Biochemist: The target is mitochondrial succinate-semialdehyde dehydrogenase: MLSNNILKVFNPANGNTIANVPDCGIVETDEAVEAACIAFKTWKDVTAKERAAFLRRMFELQMKSSETLAHIITSEGGKPLAESAGEINYGASFFEWFSEEARRIYGDIVPSPFKNKQMLFLREPVGVAGIITPWNFPNAMITRKVAAALAAGCTCVIKPAEDTPLSALAIAQLAEEAKVPPGVINVVTSSRSNTPSIGKRLCENRNVATISFTGSTSVGKLLLEHSASTVKKVSLELGGNAPFIVFNSANISKAVAGAMVSKFRNSGQTCVCTNKILVQKGIYEEFIAELAKAMQNQLNVGEGMQPGVTVGPLINENAVKKVERHVQDAVEKGAELVLGGKVHSLGKNFFEPTLLRNLKKNMLICGEETFGPVAAVMK

The starting design is a 69-residue minibinder: DDDDDDEELLDALLQRIIIIITVNEDEDGVTAEVEVEAEFPNLPVIAEYIEKGERIGEAIAEVRVERKQ

Backbone model:
Amino acid sequence: MLSNNILKVFNPANGNTIANVPDCGIVETDEAVEAACIAFKTWKDVTAKERAAFLRRMFELQMKSSETLAHIITSEGGKPLAESAGEINYGASFFEWFSEEARRIYGDIVPSPFKNKQMLFLREPVGVAGIITPWNFPNAMITRKVAAALAAGCTCVIKPAEDTPLSALAIAQLAEEAKVPPGVINVVTSSRSNTPSIGKRLCENRNVATISFTGSTSVGKLLLEHSASTVKKVSLELGGNAPFIVFNSANISKAVAGAMVSKFRNSGQTCVCTNKILVQKGIYEEFIAELAKAMQNQLNVGEGMQPGVTVGPLINENAVKKVERHVQDAVEKGAELVLGGKVHSLGKNFFEPTLLRNLKKNMLICGEETFGPVAAVMK
Amino acid sequence: DDDDDDEELLDALLQRIIIIITVNEDEDGVTAEVEVEAEFPNLPVIAEYIEKGERIGEAIAEVRVERKQ
């Protein structure tokens, strides 16, 4: 418990420690699963009406606490405070939505094809849900999964990303304030070094009935492999890679506005941000010129707590190194750097909003997710 | 992130339990037999649904006896 079991949580904008949380391992993971199993025995029999009431209270508490929760997100994740506030409203919407859906988990009485038989179809909770979430939406990715699990009558063990564990702990505190029974929602915080063993343990523990994961494709594949040894359901939400496409017939103003949102929200650290913008030859030069102007006029890099900031820091030093590597690789392989391309003058985890043109398939940025403030345009 | 994704999330958290009740009528009366099928077969959970099905089957049998009168 003492010094060997502590994870420090850092503010990515300044590098300061903002909290200490437990650095859990396999033992603590098994204990959380056991607590969830014990709670499941009674939670599964709580009526749909009462589960809906708990979810409604969670919604109301999250909205009441929205300023504090948004501050936590910006402090641990770095995104602009306005974006954090939007995430809190979005995350709260899952509690509200699933408070209504809890009462709509219907079964059926179906005609039997067999003489003298009656068939009843029931939809029942599977048991304990293992929930593994990313750092880029540290509230909403948890509320989405937790709200659904509680509505279904499942109990949860949550393993939040190591960079942003405070939002998960805050959700657990809201559940306690809502009077959700002990053991229904459990959080296991861990360091980067312990994270793979916890994910593996959740997948291999026979008492975990389902795994719900949002994150990278490579981690998702590992979780599928680890889950093969037990009978359980696996739900994976992995990154989409559909390119942003601009046709010759496009309205330039709208296309640029769309690209700005797609590439620079959360400093480009979202699964909905594509690495590539594909632009038809006829509009290519005009699109790049207008995008460059929009980037220069609309983007304001700074600490997420500061008014008017639209681009915060990247989550950590490794994220900065990855963006630098992708930009350097692209330029070395023939891409033209139109704007940015280096660590911002603010230093640390701040990276310049970057515009690259003339991309080629052999560039790292074309084959890997950059997860940074980089607009990469191909003809 | 849309309504379809929310339904898929719920489907991963729920299992289908099928309670099959066979009602037999003969000269000695009406009886009911129960089978339960589950996607995630946990023996204590199965027993719970067998008991539930037996109570429903008893009710069905009682109604059919009253109709015969």
């Amino acid at each position: 418990m003492l010094s060997n079991n502590i994870l420090k949580v850092f503010n990515p904008a300044n590098g300061n420690t903002i909290a200490n949380v437990p650095d859990c391992g396999i033992v603590e993971t098994d204990e959380a699963v056991e607590a969830a199993c014990i709670a499941f025995k009674t939670w599964k029999d709580v009526t749909a009406k009462e589960r809906a009431a708990f979810l409604r209270r969670m919604f109301e508490l999250q909205m009441k606490s929205s300023e504090t929760l948004a501050h936590i997100i910006t402090s641990e994740g770095g995104k602009p405070l306005a974006e954090s506030a939007g995430e809190i409203n979005y995350g709260a919407s899952f509690f509200e939505w699933f408070s209504e859906e809890a009462r709509r988990i219907y079964g059926d009485i179906v005609p039997s094809p067999f003489k003298n038989k009656q068939m009843l179809f029931l939809r029942e909770p599977v048991g304990v849900a293992g929930i593994i979430t990313p750092w880029n939406f540290p509230n909403a990715m948890i509320t989405r999964k937790v709200a659904a699990a509680l509505a279904a009558g499942c109990t949860c063990v949550i393993k939040p990303a190591e960079d942003t564990p405070l939002s998960a702990l805050a959700i657990a505190q809201l559940a306690e304030e809502a009077k959700v029974p002990p053991g229904v929602i459990n959080v296991v915080t861990s360091s980067r070094s312990n994270t793979p063993s916890i994910g593996k343990r959740l997948c291999e523990n026979r008492n975990v009935a389902t795994i719900s994961f949002t994150g990278s494709t490579s981690v998702g594949k590992l979780l599928l492999e680890h889950s093969a040894s037990t009978v359980k359901k696996v739900s994976l939400e992995l990154g989409g890679n559909a390119p942003f496409i601009v046709f010759n017939s496009a309205n330039i103003s709208k296309a640029v506005a769309g690209a700005m949102v797609s590439k620079f929200r959360n400093s480009g650290q979202t699964c909905v941000c594509t690495n590539k913008i594909l632009v038809q030859k006829g509009i290519y030069e005009e699109f790049i010129a207008e995008l460059a102007k929009a980037m220069q006029n609309q983007l304001n890099v700074g600490e997420g707590m500061q008014p008017g900031v639209t681009v915060g820091p990247l989550i950590n030093e490794n994220a900065v190194k990855k963006v630098e590597r992708h930009v350097q690789d692209a330029v070395e392989k023939g891409a033209e750097l139109v704007l940015g391309g280096k660590v911002h003058s603010l230093g640390k985890n701040f990276f310049e909003p970057t515009l690259l043109r003339n991309l080629k398939k052999n560039m790292l940025i074309c084959g890997e997710e950059t997860f940074g403030p980089v607009a990469a345009v191909m003809k | 992130d849309d309504d379809d994704d929310d339904e898929e999330l719920l489907d991963a958290l729920l299992q289908r339990i099928i309670i099959i009740i066979t009602v037999n009528e003969d000269e000695d009366g009406v009886t009911a037999e129960v089978e339960v099928e589950a996607e995630f077969p946990n023996l204590p959970v199965i027993a719970e649904y067998i008991e539930k099905g037996e109570r429903i089957g008893e009710a069905i049998a009682e109604v059919r006896v009253e109709r015969k009168q």

Where does it sit?

Structural biologist: Its first helix lies against the target's Phe98, Arg144 and Ala148, and the following strand pairs with the target's backbone from Asn116 to Glu124. All structures and binding effects here are computed predictions, not laboratory measurements.

Biochemist: The binder's Leu13 touches target Ala148, Ala149 and Cys154, Val23 pairs with target Asn116, and Glu35 has no lasting contact. Would L13F/V23M/E35M tighten or loosen the grip?

Structural biologist: Neither, by prediction, so the starting design stays. Phe13 also reaches target residues including Ala129 and Lys145, but the extra contact brings no evident gain.

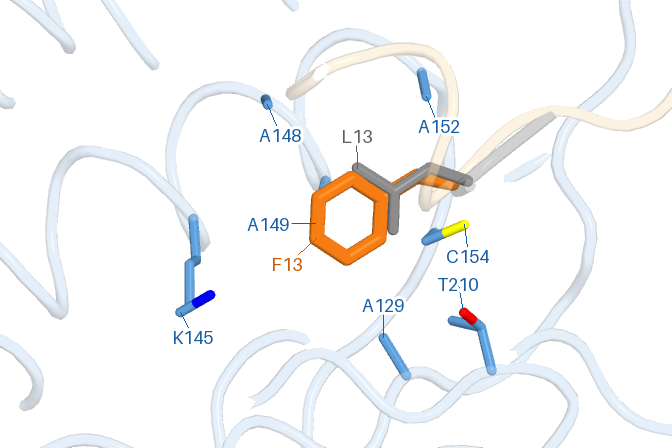
L13F near target Lys145, Ala148 and Cys154, with the old side chain gray, the new one orange and target residues blue. Only one of the repeated predictions is pictured each time, with dashes for its possible hydrogen bonds; the text counts only contacts that most of the models share.

Biochemist: Binder Asp5 grazes target Arg144, Leu9 rests on target Arg144 and Ala148, and Tyr49 hydrogen-bonds to target Glu124. Would D5Q/L9Q/Y49H bind weaker than the running best, or stronger?

Structural biologist: Roughly equally, the prediction says, so it is dropped. Gln5 hydrogen-bonds to Arg144 and Gln9 keeps leucine's partners, while His49 loses the Glu124 bond. Gain and loss may cancel.

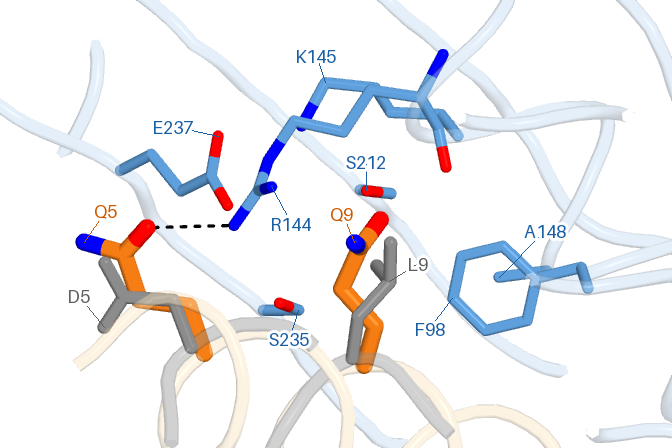
L9Q and D5Q near target Arg144 and Ala148.

Biochemist: Binder Ala12 and Ile21 make backbone hydrogen bonds to target Thr210 and Gln118, respectively; loop residue Val45 has no steady partner. How does predicted affinity change with A12Q/I21V/V45Y?

Structural biologist: It rises, making this the running best. Gln12 hydrogen-bonds to target Thr210 and the Ile211 backbone, Tyr45 meets target Phe40, and Val21 keeps the strand pairing. An amide reaching polar partners and a ring meeting another ring could both help, though neither is tested alone.

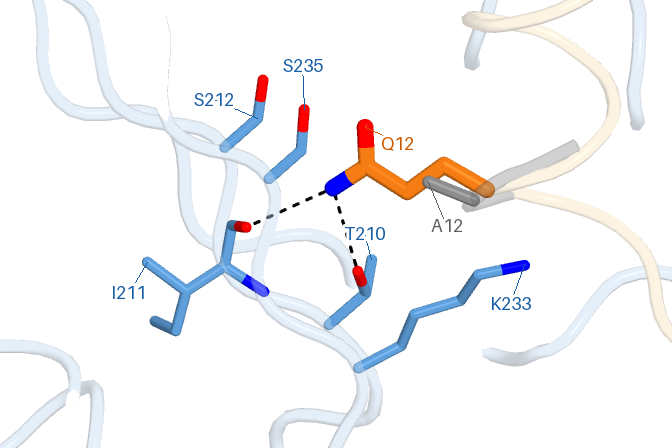
A12Q near target Thr210, Ile211 and Ser235.

Biochemist: Binder Leu9 now also touches target Phe98, Leu13 sits among the target's alanines, and Ile19 leans on target Leu122. Is L9I/L13V/I19K predicted to bind more strongly?

Structural biologist: No, more weakly, so it is discarded. Ile9 loses Phe98, Val13 trades target Ala148 and Cys154 for Ala152, and Lys19 lies against target Leu120 and Leu122. Beta-branched residues suit helices poorly, and a charge beside leucines may also cost something.

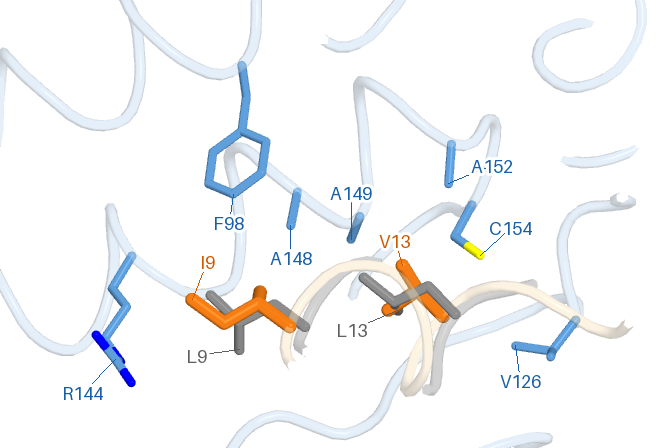
L13V and L9I near target Phe98, Ala148 and Ala149.

Biochemist: Binder Asp11 forms a salt bridge with target Arg123, while Ile17 and Val21 pair with the target's Leu122 and Gln118 backbones. Would D11E/I17K/V21M tighten or loosen the grip?

Structural biologist: The predicted grip loosens greatly, and the running best stands. Those bonds all survive, and Lys17 even adds a salt bridge to target Glu124. Binder Leu9 and Leu43 lose some packing, but the contacts do not readily explain so large a drop.

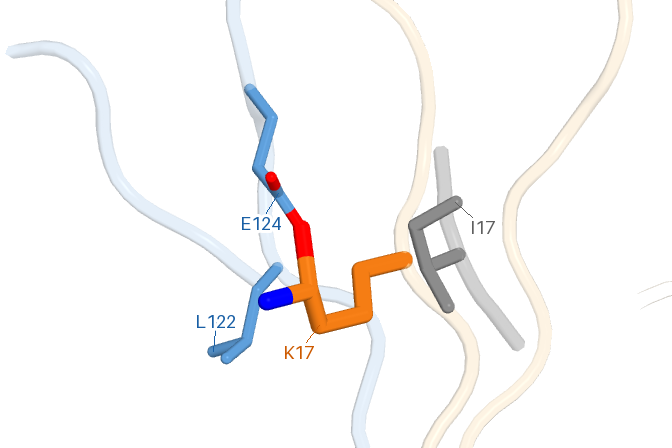
I17K near target Leu122 and Glu124.

Biochemist: Binder Asp5 skims target Arg144, Val23 bonds to target Asn116, and Tyr45 rests on target Phe40. Would D5Y/V23T/Y45F bind weaker or stronger?

Structural biologist: Probably neither; it is modelled as comparable and is not kept. Tyr5 reaches target Ser93, Phe94 and Trp97, while binder Asp6 loses Trp97. Thr23 holds the backbone bonds. Phe45 touches target Cys37 and Phe40, suggesting the tyrosine hydroxyl is dispensable.

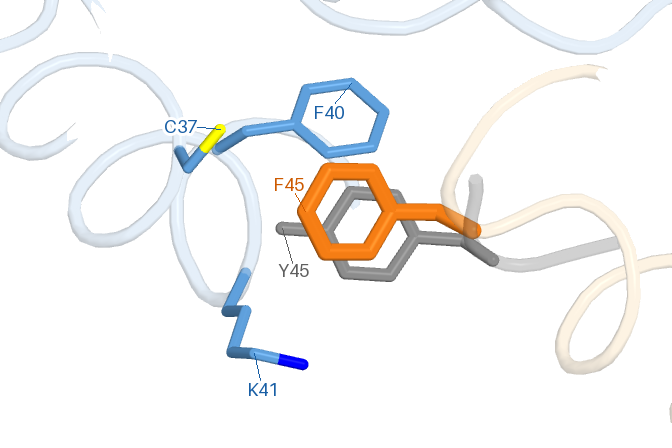
Y45F near target Cys37 and Phe40.

Biochemist: Binder Leu13 occupies its alanine-lined pocket, Ile20 touches target Lys117, and Leu43 touches target Val126 and Ala209. Describe the change in predicted affinity from L13A/I20L/L43Y.

Structural biologist: It holds steady, so nothing carries forward. Ala13 keeps only its backbone bond to target Val126, Leu20 adds target Met119, and Tyr43 moves to target Phe40. New packing by binder Leu10 and Leu14 may offset the emptier pocket.

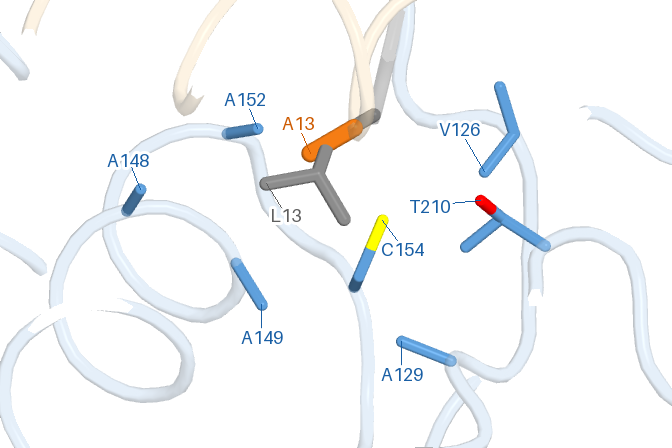
L13A near target Val126, Ala149 and Cys154.

Biochemist: Binder Leu9 contacts target Phe98, Arg144 and Ala148, Ile17 pairs with target Leu122, and the binder's own Phe40 touches target Lys233. Is L9Y/I17T/F40P predicted to bind more strongly?

Structural biologist: No, it appears comparable and is set aside. Tyr9 keeps Ala148 and shifts toward target Lys145, Ser212 and Ser235. Thr17 preserves the pairing, and Pro40 loses contact. These positions seem to tolerate some variety.

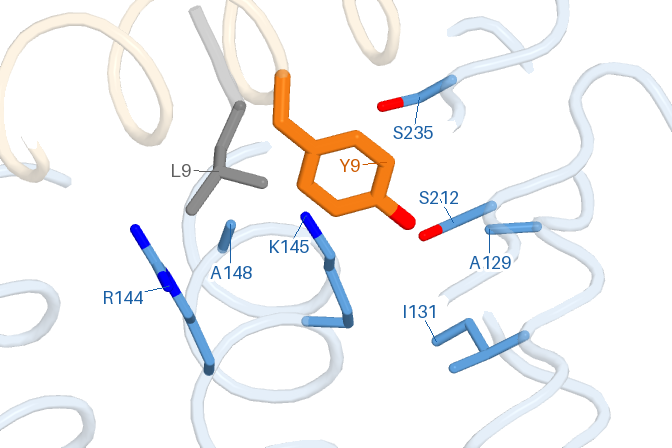
L9Y near target Lys145, Ala148 and Ser212.

Biochemist: Binder Asp11 pairs its charge with target Arg123, Ile19 lies on target Leu122, and Val21 bonds to target Gln118. Would D11N/I19A/V21Y tighten or loosen the grip?

Structural biologist: Loosen it, by prediction, so the running best remains. Asn11 reduces the salt bridge to a hydrogen bond, and Ala19 touches target Leu120 instead of Leu122. Either change could outweigh Tyr21's new packing against Gln118 and Leu120.

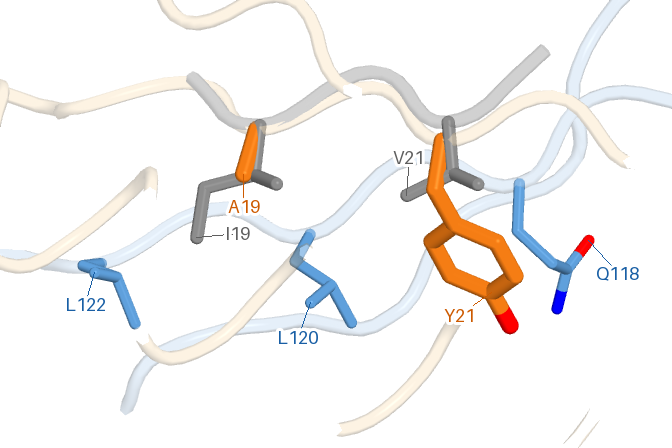
I19A and V21Y near target Gln118, Leu120 and Leu122.

Biochemist: Binder Asp2 has no stable partner, Leu9 touches target Phe98, Arg144 and Ala148, and Tyr45 meets target Phe40. Would D2Q/L9V/Y45V bind weaker or stronger?

Structural biologist: Weaker, the prediction suggests, and it is dropped. Gln2 finds target Tyr90, but Val9 exchanges Phe98 and Arg144 for target Lys145. Val45 loses contact, and neighbouring binder Leu43 leaves target Val126 and Ala209. The ring at 45 may anchor that loop, although beta-branching at 9 is also suspect.

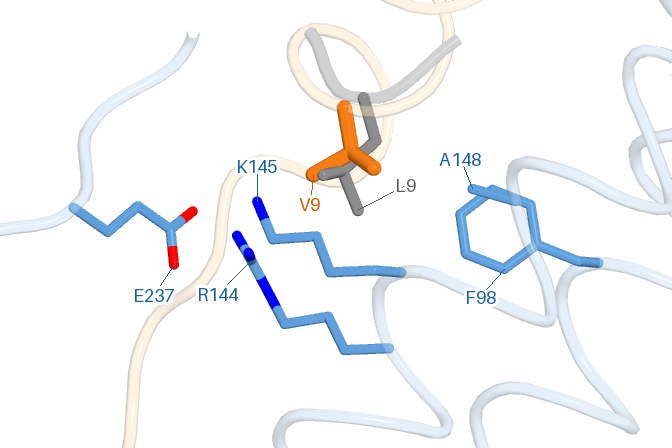
L9V near target Phe98, Arg144 and Lys145.

Biochemist: Binder Asp2 is unengaged, Gln15 touches target Val126, and Ile19 covers target Leu122. What happens to predicted affinity with D2Y/Q15L/I19N?

Structural biologist: It falls sharply, so these are discarded. Tyr2 gains target Trp97 and Leu15 keeps glutamine's contacts, while Asn19 retains its backbone bond but loses Leu122. As with lysine and alanine, the likely cost is removing a bulky hydrophobic residue at 19, though no trial isolates it.

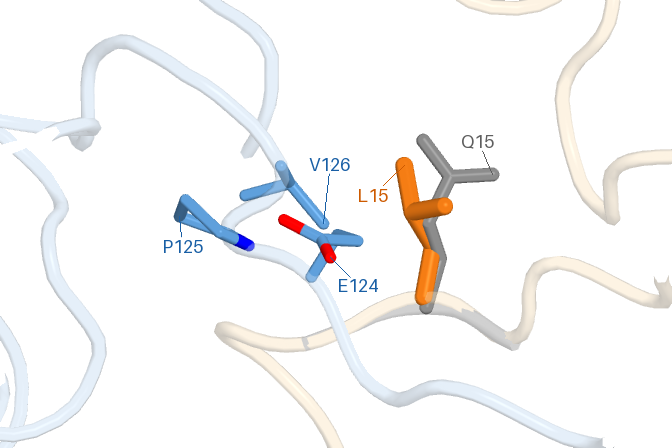
Q15L near target Glu124, Pro125 and Val126.

Biochemist: Binder Ile20 and Phe40 rest on target Lys117 and Lys233, respectively, and Arg64 hydrogen-bonds to target Gln118. Is I20V/F40M/R64F predicted to bind more strongly?

Structural biologist: No, about equally, leaving the running best unchanged. Val20 adds target Met119, Met40 only brushes the target, and Phe64 replaces the hydrogen bond with packing. None of the original side chains seems essential.

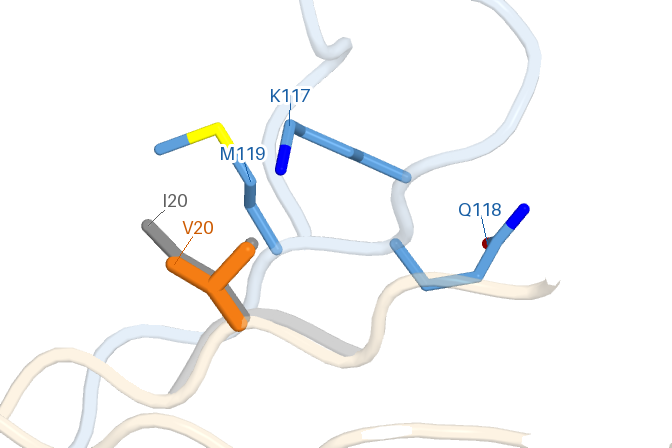
I20V near target Lys117 and Met119.

Biochemist: Binder Asp6 hydrogen-bonds to target Trp97 and touches its neighbour Phe98, Leu13 contacts target Ala148, Ala149 and Cys154, and Val23 pairs with target Asn116. Would D6E/L13M/V23L tighten or loosen the grip?

Structural biologist: It is predicted to tighten, giving a new running best. Glu6 loses the hydrogen bond but lies along target Phe94, Trp97 and Phe98. Met13 adds target Ala129, Leu23 keeps the pairing, and binder Gln12 gains a hydrogen bond to target Ser212. Longer, flexible side chains may seat the helix better, but no single substitution can claim the credit.

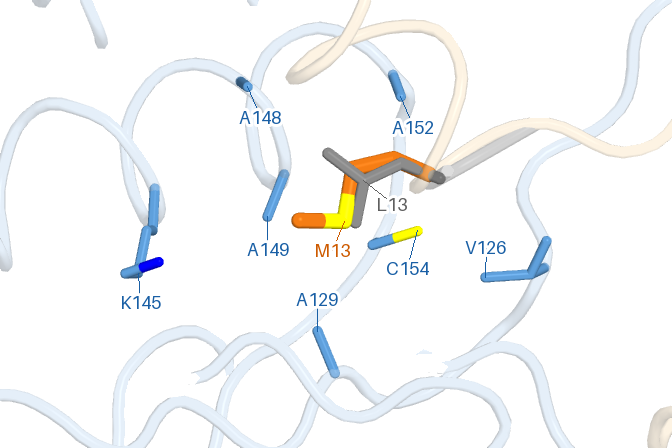
L13M near target Ala129, Ala148 and Cys154.

Biochemist: Which design is best overall?

Structural biologist: The one carrying D6E/A12Q/L13M/I21V/V23L/V45Y, predicted to bind far better than the start, with a confidently modelled interface: DDDDDEEELLDQMLQRIIIIVTLNEDEDGVTAEVEVEAEFPNLPYIAEYIEKGERIGEAIAEVRVERKQ

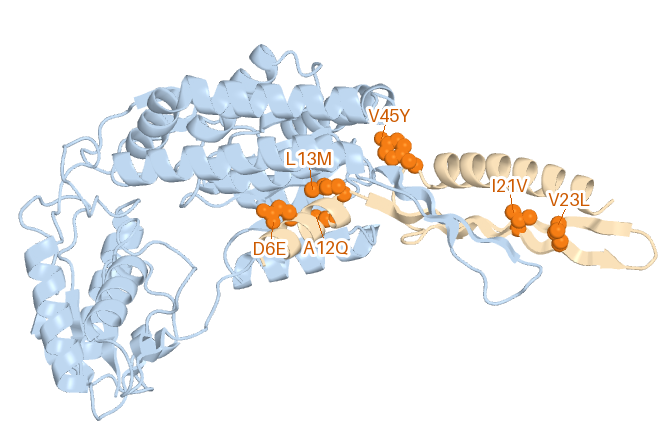
The final complex, target pale blue and binder pale orange, with side chains that differ from the start as orange spheres.

Biochemist: What does this target want from a binder?

Structural biologist: The predictions favor a strand paired through binder positions 15, 17, 19, 21 and 23, with isoleucine at 19 against target Leu122. In the helix, they favor glutamate at 6 along the target's aromatic patch, leucines at 9 and 10, aspartate at 11 facing target Arg123, and glutamine at 12 reaching target Thr210 and Ser212. Methionine suits 13, although that pocket appears to accept both small and large residues. In the loop, they favor an aromatic ring at 45 against target Phe40.

They disfavor charged, polar or small residues at 19, beta-branching at 9 or 13, and possibly lysine at 17 or replacing binder Asp11. Because the substitutions come in groups, each preference is an inference, and added contacts alone do not ensure stronger predicted binding.